# Side-chain replacements in an antibody Fv against a DUF3081 protein

The surface covered by this Fv consisted mainly of β-strands, with adjoining loops and the edge of a helix, and it mixed aromatic, aliphatic and charged side chains. It belonged to a DUF3081 domain-containing protein from Alteromonadales. The structures and binding effects described here, however plausible, were all computed rather than measured.

Target: MRIELQELKEEMIARGVNESIYAIDTLPSYEGFCIYDARSEIEVFYFERGNRFELQRFKDVQEAITCFKQLVFNEK

Starting Fv: VH: QVQLVQSGAEVKKPGASVKVSCKAFGYTFTSHSMHWVRQAPGQGLEWVGWINIKFGFIKYAQKFQGRVTMTRDTSISTAYMELSRLRSDDTAVYYCARDYKDRRYHYFDVWGQGTMVTVSS VL: DIQMTQSPSSVSASVGDRVTIACRASQDIKSDLNWYQQRPGKAPQLLIYAASTLQSGVPSRFSGSGSGTDFTLTINSLQPEDFATYYCQQTKLLDWTFGGGTKLEIK

Co-folded model of the target and the binder:
Amino acid sequence: MRIELQELKEEMIARGVNESIYAIDTLPSYEGFCIYDARSEIEVFYFERGNRFELQRFKDVQEAITCFKQLVFNEK
Amino acid sequence: QVQLVQSGAEVKKPGASVKVSCKAFGYTFTSHSMHWVRQAPGQGLEWVGWINIKFGFIKYAQKFQGRVTMTRDTSISTAYMELSRLRSDDTAVYYCARDYKDRRYHYFDVWGQGTMVTVSS
Amino acid sequence: DIQMTQSPSSVSASVGDRVTIACRASQDIKSDLNWYQQRPGKAPQLLIYAASTLQSGVPSRFSGSGSGTDFTLTINSLQPEDFATYYCQQTKLLDWTFGGGTKLEIK
Repeated sequence: MRIELQELKEEMIARGVNESIYAIDTLPSYEGFCIYDARSEIEVFYFERGNRFELQRFKDVQEAITCFKQLVFNEK
Repeated sequence: QVQLVQSGAEVKKPGASVKVSCKAFGYTFTSHSMHWVRQAPGQGLEWVGWINIKFGFIKYAQKFQGRVTMTRDTSISTAYMELSRLRSDDTAVYYCARDYKDRRYHYFDVWGQGTMVTVSS
Repeated sequence: DIQMTQSPSSVSASVGDRVTIACRASQDIKSDLNWYQQRPGKAPQLLIYAASTLQSGVPSRFSGSGSGTDFTLTINSLQPEDFATYYCQQTKLLDWTFGGGTKLEIK
């Protein structure tokens, strides 16, 4: 796991974010918002039972983290 | 008191479009996804698609891809399904169903009354 | 997509009989299986979710069992109001597909 994503995971835990609604560098068992290191790029999407929705790809991990946090916190 | 109320029956010609509405009562509309299910006369239940009401994410069954559009208006707690380029085998009762999520389990706990769509020349 | 196969497609039975309806998934769905009842002219109604959990208000003569790929709905001591069509539904993978239905008819 990239250091930026490990730091994000620690931040989400420290802020008390419900762990059932997101996944970092993994897929949730059923559903949730995901940020995933696909090696050449970082993917951000919503996952629902085998399906990826609004998949976005980033070369810059901080842009991916910003996008992910907007989705998880439902911010515009 | 939780209820889904659908728009009335429609009669359409082949090639037309139909838009069915589903108004939610008695619960927070954005807290649950909505599904659409159809049933041709004398036939079984067929899943048409899903919309995440809160975020607007959509998935359609492959056979309807390109002909169906699912939307919602959260200000009036109403979901919509529009089916275009109608043909006679689209004749069916169309249901909306609330997706109830109990942690990891999903089921349709509340159904609309159904909307009969008849496609005939 | 996960295909759901119900058997039989119809069954004739008498009041008081025990009826068993089968549902098979094309792949492992664990316990993500629901059963619905549909009476003529009405919308479907949930009977059972999570393979074996009865929905509130459903009579105890209904039971569900199974996991993985093979599931069963059982109706003990059939009542007149139970003559309907029954559908299984998987919720493991979206699209949430239904079985073809089993019509339960009075003998």

Numbering is sequential along each chain. Binder residues are marked HC (heavy chain) or LC (light chain), and unmarked residues belong to the target. Each mutant was built on the best design so far, the template, and compared with it.

## Leucine in place of HC Phe57

HC Phe57, in CDR-H2, lay against Tyr46, Phe53 and Glu54. Predicted binding after its replacement by leucine was better than that of the starting Fv, and the mutant became the template. Leucine kept both aromatic neighbours and reached target Leu55 instead of Glu54, which suggested a better fit to this hydrophobic patch. Nearby, HC Lys54 gained a hydrogen bond to Asn74.

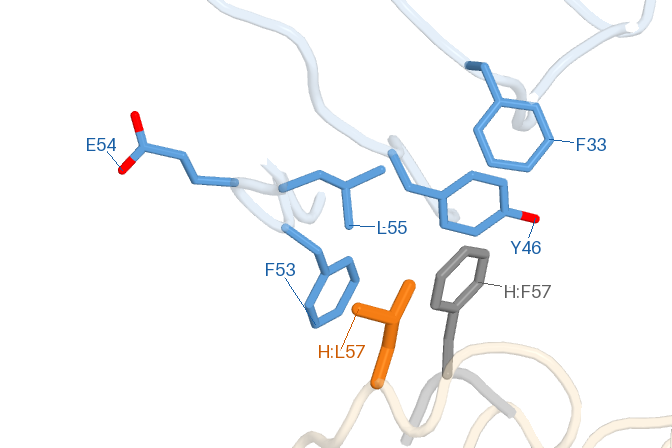
Leucine (orange) in place of HC Phe57 (gray), with target Phe33, Tyr46, Phe53, Glu54 and Leu55 in blue. These views use one predicted model apiece and draw its polar contacts as dashes; the text follows the consensus of the predictions, so the two can differ.

## Methionine in place of HC Trp50

HC Trp50, also in CDR-H2, rested on Glu48 and Phe53. With methionine, computed binding came out far weaker than for the template, so tryptophan stayed. The complex could not be modelled reliably, leaving the cause uncertain.

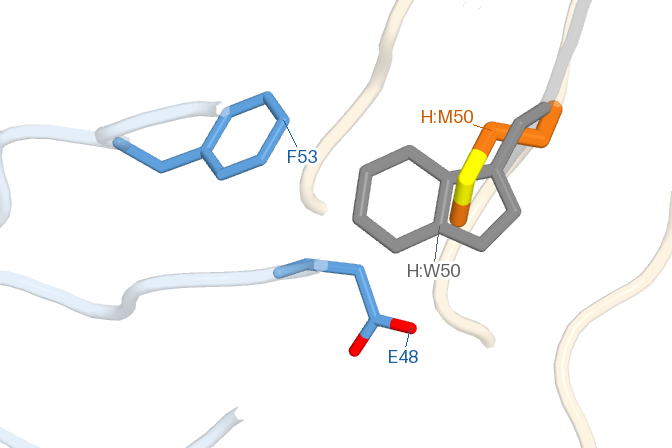
Methionine in place of HC Trp50, superimposed on the template's pose beside Glu48 and Phe53.

## Valine in place of HC Leu57

HC Leu57 touched Tyr46, Phe53 and target Leu55. In the valine mutant, predicted recognition of the target was much poorer, and leucine was retained. No dependable pose emerged, but a shorter, β-branched side chain may have been unable to span the patch.

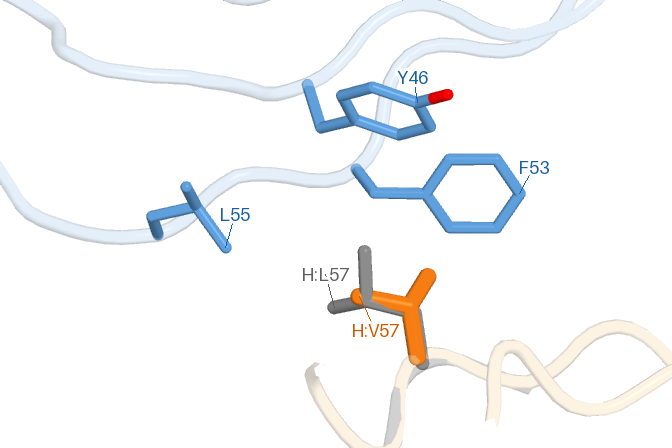
Valine in place of HC Leu57, superimposed on the template's pose beside target Tyr46, Phe53 and Leu55.

## Isoleucine in place of LC Lys92, alanine in place of LC Trp96

In CDR-L3, LC Lys92 only grazed Arg49, whereas LC Trp96 leaned against it. Modelled binding after both replacements was better than the template's, and both were carried forward.

Isoleucine remained peripheral, and alanine made no persistent contact. Arg49 gained a salt bridge to HC Asp99 and contact with HC His106, while losing its salt bridge to LC Asp32 and a backbone hydrogen bond with HC Arg104. Removing the indole may have let the arginine settle against different partners, although neither replacement was tested alone.

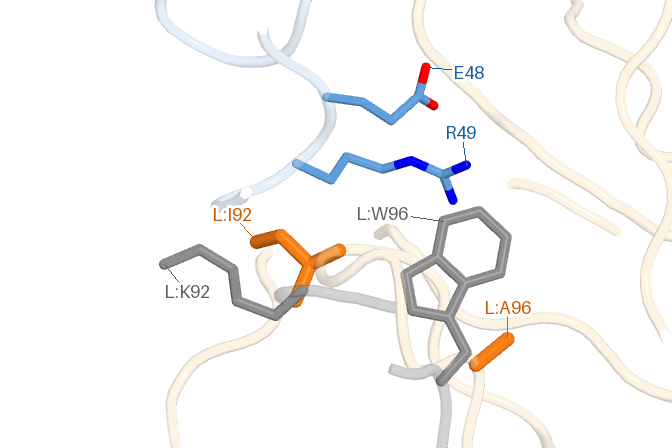
Isoleucine and alanine in place of LC Lys92 and LC Trp96, with Glu48 and Arg49.

## Tyrosine in place of HC His106

HC His106, in CDR-H3, touched and hydrogen-bonded to both Glu31 and Arg49. With tyrosine, binding was predicted to be weaker, and the template stood. Tyrosine reached Tyr30 and still bonded to Glu31, but no longer to Arg49. The compact imidazole probably bridged the two charged residues better.

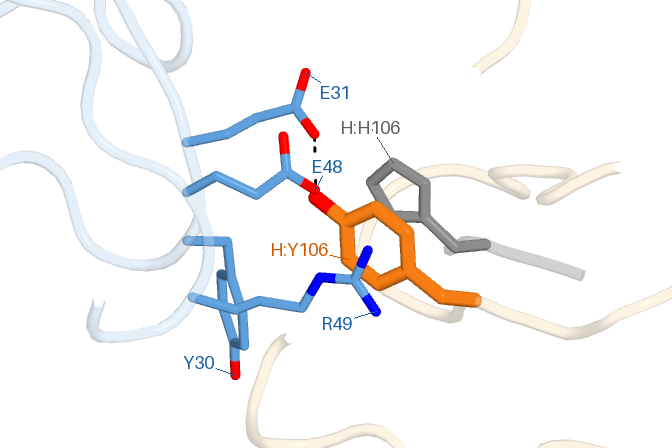
Tyrosine in place of HC His106, with Tyr30, Glu31, Glu48 and Arg49.

## Aspartate in place of LC Thr91, serine in place of LC Leu93

LC Thr91 made a backbone hydrogen bond to Arg49, which its CDR-L3 neighbour LC Leu93 scarcely reached. In the double mutant, computed recognition was intact but no better, so the template was kept. Aspartate preserved the bond, as a main-chain interaction would allow, though LC Leu94 lost its own backbone bond to Arg49.

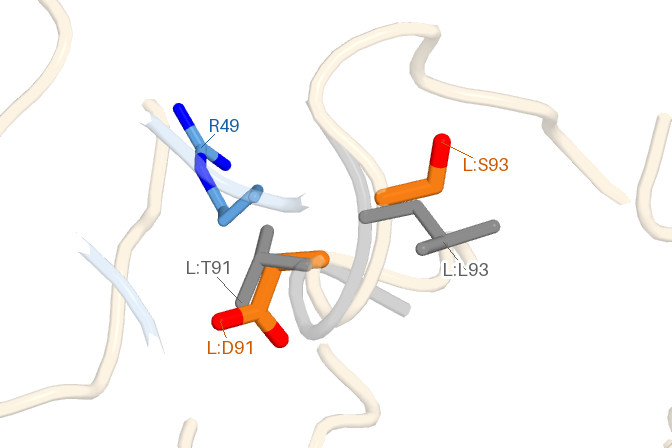
Aspartate and serine in place of LC Thr91 and LC Leu93, with Arg49.

## Tyrosine in place of HC Phe55

HC Phe55, in CDR-H2, sat against target Phe33, Leu55 and Leu71. Predicted binding after replacement by tyrosine was on par with that of the template, which stayed. A new hydrogen bond to Glu75 may have been offset by losing the target Leu55 contact and the bond between HC Lys54 and Asn74.

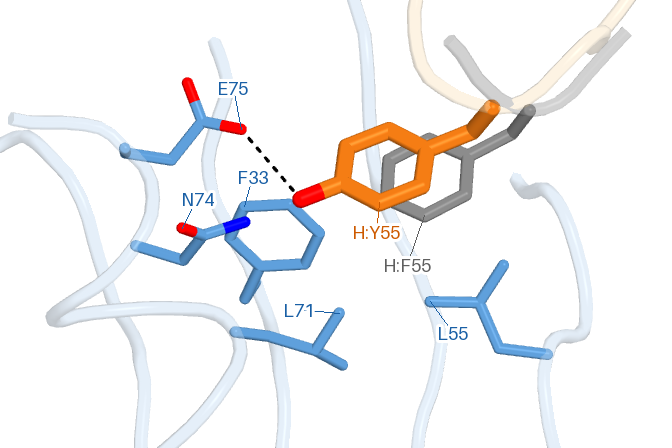
Tyrosine in place of HC Phe55, with target Phe33, Leu55, Leu71, Asn74 and Glu75.

## Valine in place of HC Trp50, alanine in place of LC Thr91

HC Trp50 covered Glu48 and Phe53, and LC Thr91 had its backbone bond to Arg49. With valine and alanine, modelled binding came out about equal to the template's, and neither was adopted.

Alanine kept the bond, while valine had no stable hold on the target. New hydrogen bonds from LC Lys30 to Tyr30 and LC Asp95 to Asn51 perhaps compensated. The indole was evidently dispensable in this setting, so its loss was an incomplete explanation for the methionine result.

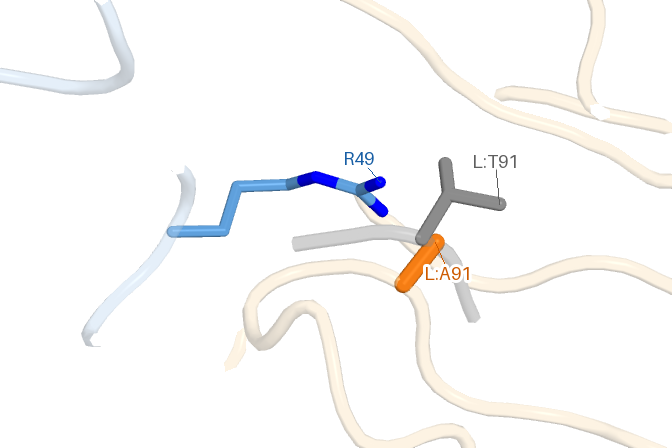
Alanine in place of LC Thr91, with Arg49.

## Leucine in place of HC Phe55

The ring of HC Phe55 still met target Phe33, Leu55 and Leu71. In the leucine mutant, predicted recognition was better, and this became the template. Leucine kept Phe33 and exchanged the other two for Tyr46, also a partner of HC Leu57. A branched aliphatic side chain apparently nestled among the strand aromatics better than either ring.

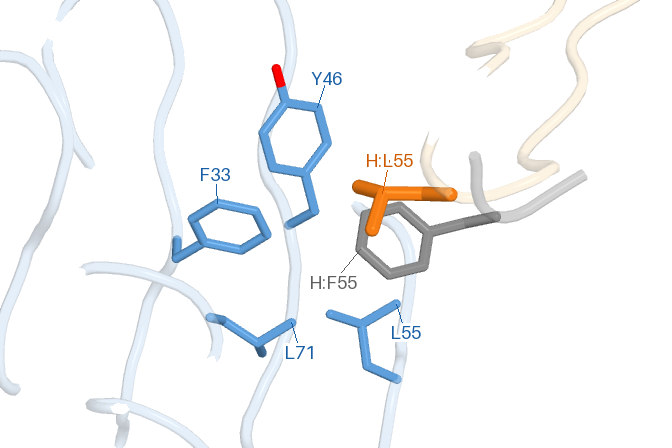
Leucine in place of HC Phe55, with target Phe33, Tyr46, Leu55 and Leu71.

## Tyrosine in place of HC Leu57, leucine in place of HC Ile58

HC Leu57 spanned Tyr46, Phe53 and target Leu55, while HC Ile58 just brushed Phe53. Computed binding after these replacements was worse than the template's, and they were dropped. Tyrosine hydrogen-bonded to Glu54 but, like the original phenylalanine, missed target Leu55. That resemblance pointed to the ring, without excluding an effect of HC Leu58.

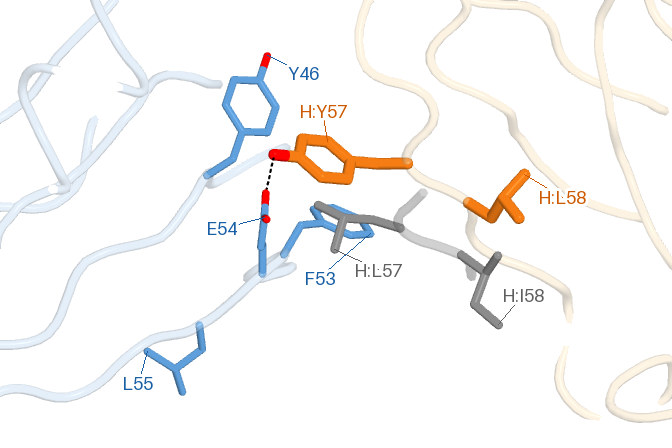
Tyrosine and leucine in place of HC Leu57 and HC Ile58, with target Tyr46, Phe53, Glu54 and Leu55.

## Phenylalanine in place of HC His106

HC His106 linked Glu31 and Arg49 through hydrogen bonds. With phenylalanine, predicted binding came out weaker, so histidine remained. The new ring touched Tyr30, Glu31 and Arg49 but could make neither bond. As with tyrosine, extra packing seemed a poor exchange for the polar bridge.

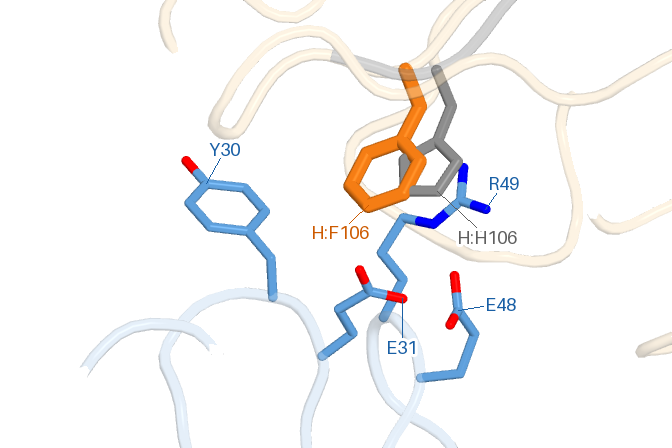
Phenylalanine in place of HC His106, with Tyr30, Glu31, Glu48 and Arg49.

## Tryptophan in place of HC Asp99

HC Asp99, in CDR-H3, formed a salt bridge with Arg49. In the tryptophan mutant, modelled recognition was far poorer, and aspartate was kept. The indole hardly reached Glu48 or Arg49, and the arginine returned to LC Asp32 and HC Arg104. Losing the charge pair probably mattered, though the added bulk may also have hurt.

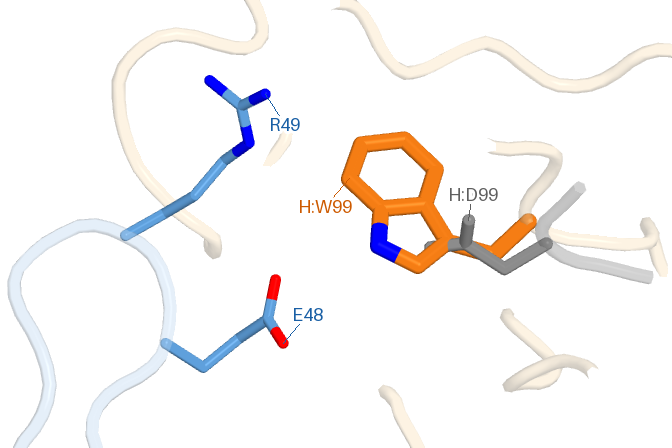
Tryptophan in place of HC Asp99, with Glu48 and Arg49.

## Phenylalanine in place of HC Leu55, aspartate in place of LC Thr91

HC Leu55 contacted Phe33 and Tyr46, and LC Thr91 made its backbone bond to Arg49. Binding after both replacements was predicted to be worse than that of the template, which stood. Aspartate kept the bond, but phenylalanine traded Tyr46 for Leu71. Since aspartate had been tolerated earlier, the restored ring was the likelier cause.

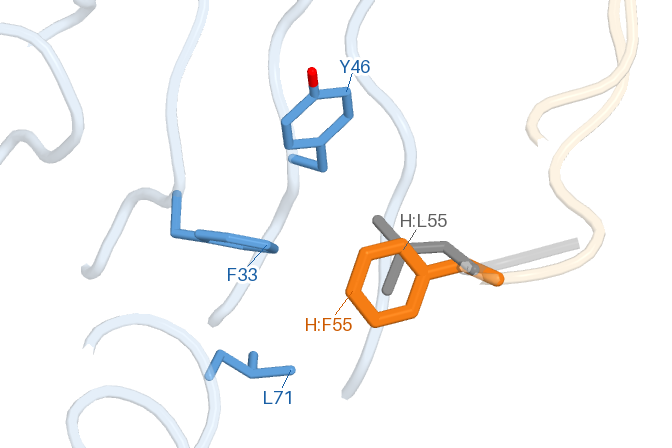
Phenylalanine in place of HC Leu55, with Phe33, Tyr46 and Leu71.

## Phenylalanine in place of HC Leu55, isoleucine in place of HC Leu57

Together these leucines covered target Phe33, Tyr46, Phe53 and Leu55. With phenylalanine and isoleucine, computed binding came out far weaker, and both leucines stayed. Phenylalanine again missed Tyr46, but isoleucine kept leucine's partners, so the contacts did not explain so large a loss. Recalling valine, β-branching may have fitted poorly at HC position 57.

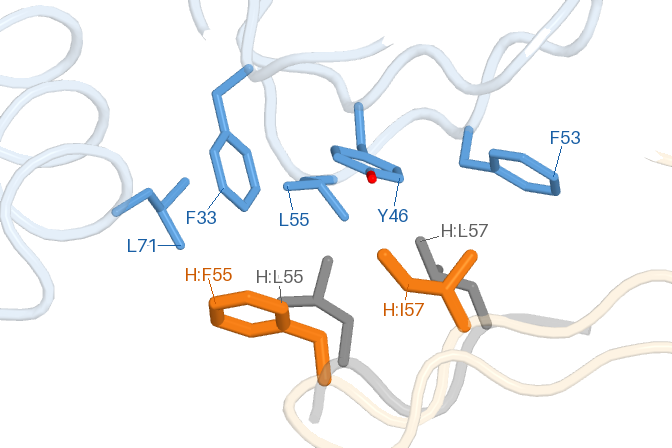
Phenylalanine and isoleucine in place of HC Leu55 and HC Leu57, with target Phe33, Tyr46, Phe53, Leu55 and Leu71.

## Phenylalanine in place of HC Arg104, asparagine in place of HC His106

In CDR-H3, HC Arg104 lay against Tyr30 and hydrogen-bonded to it, while HC His106 bonded to Glu31 and Arg49. In the double mutant, predicted recognition was much poorer, and the template was unchanged. Phenylalanine still touched Tyr30, and asparagine Arg49, but those hydrogen bonds were gone. Their loss was a plausible cause, though it could not be apportioned between the replacements.

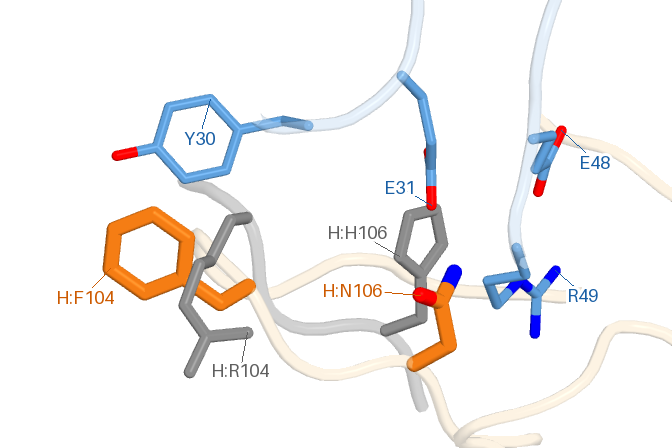
Phenylalanine and asparagine in place of HC Arg104 and HC His106, with Tyr30, Glu31, Glu48 and Arg49.

## Phenylalanine in place of HC Arg104, lysine in place of LC Leu94

HC Arg104 held Tyr30, while LC Leu94 sat among Glu48, Arg49, Asn51 and Phe53, bonding backbone to backbone with Arg49. Modelled binding after these replacements was far worse than the template's, and neither was kept. There was no trustworthy pose to interpret. Burying a lysine could have been costly, but so could losing the arginine.

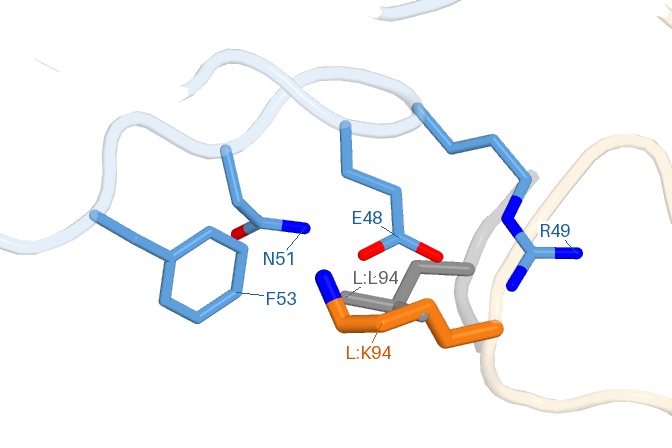
Lysine in place of LC Leu94, with Glu48, Arg49, Asn51 and Phe53.

## Isoleucine in place of LC Lys30

LC Lys30, in CDR-L1, made only glancing contact with Tyr30. With isoleucine, predicted binding came out about equal, and the template was retained. Isoleucine was just as peripheral, which probably explained the indifference.

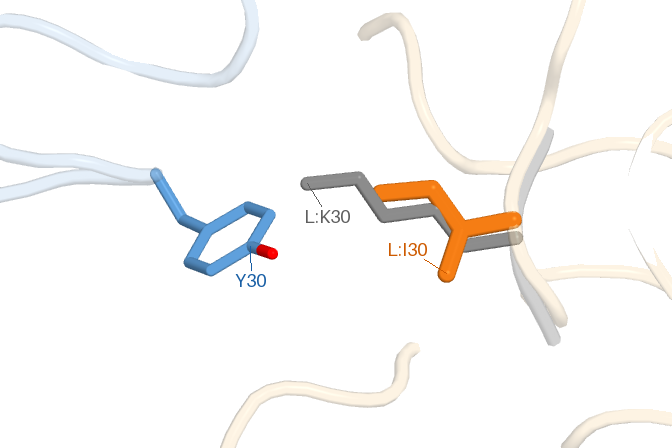
Isoleucine in place of LC Lys30, with target Tyr30.

## The resulting Fv and the target's preferences

The best design carried leucines in place of HC Phe55 and HC Phe57, isoleucine in place of LC Lys92, and alanine in place of LC Trp96. Its interface was modelled with confidence, and its predicted binding was far better than that of the starting Fv.

Final Fv: VH: QVQLVQSGAEVKKPGASVKVSCKAFGYTFTSHSMHWVRQAPGQGLEWVGWINIKLGLIKYAQKFQGRVTMTRDTSISTAYMELSRLRSDDTAVYYCARDYKDRRYHYFDVWGQGTMVTVSS VL: DIQMTQSPSSVSASVGDRVTIACRASQDIKSDLNWYQQRPGKAPQLLIYAASTLQSGVPSRFSGSGSGTDFTLTINSLQPEDFATYYCQQTILLDATFGGGTKLEIK

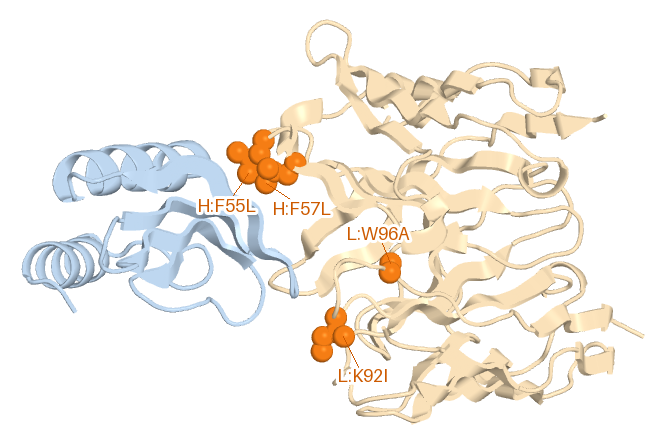
The whole final complex, with the target pale blue, the binder pale orange and the replaced side chains as orange spheres.

Over the hydrophobic strand residues of the target, Phe33, Tyr46, Phe53 and Leu55, the predictions favored leucine at HC positions 55 and 57. Around Arg49 they favored an acidic partner at HC Asp99, a histidine at HC position 106 bridging to Glu31, and the pairing of LC Ile92 with the small LC Ala96. HC Arg104 on Tyr30 and the hydrophobic LC Leu94 also appeared worth keeping, although neither was replaced alone. LC positions 30, 91 and 93 were more forgiving.

The designs predicted to bind less well indicated what to avoid: aromatic rings at HC positions 55 and 57, β-branching at HC 57, tryptophan in place of HC Asp99, and side chains that broke the hydrogen bonds of HC His106. HC Trp50 called for caution, since valine was tolerated in one double mutant while methionine carried a large predicted cost.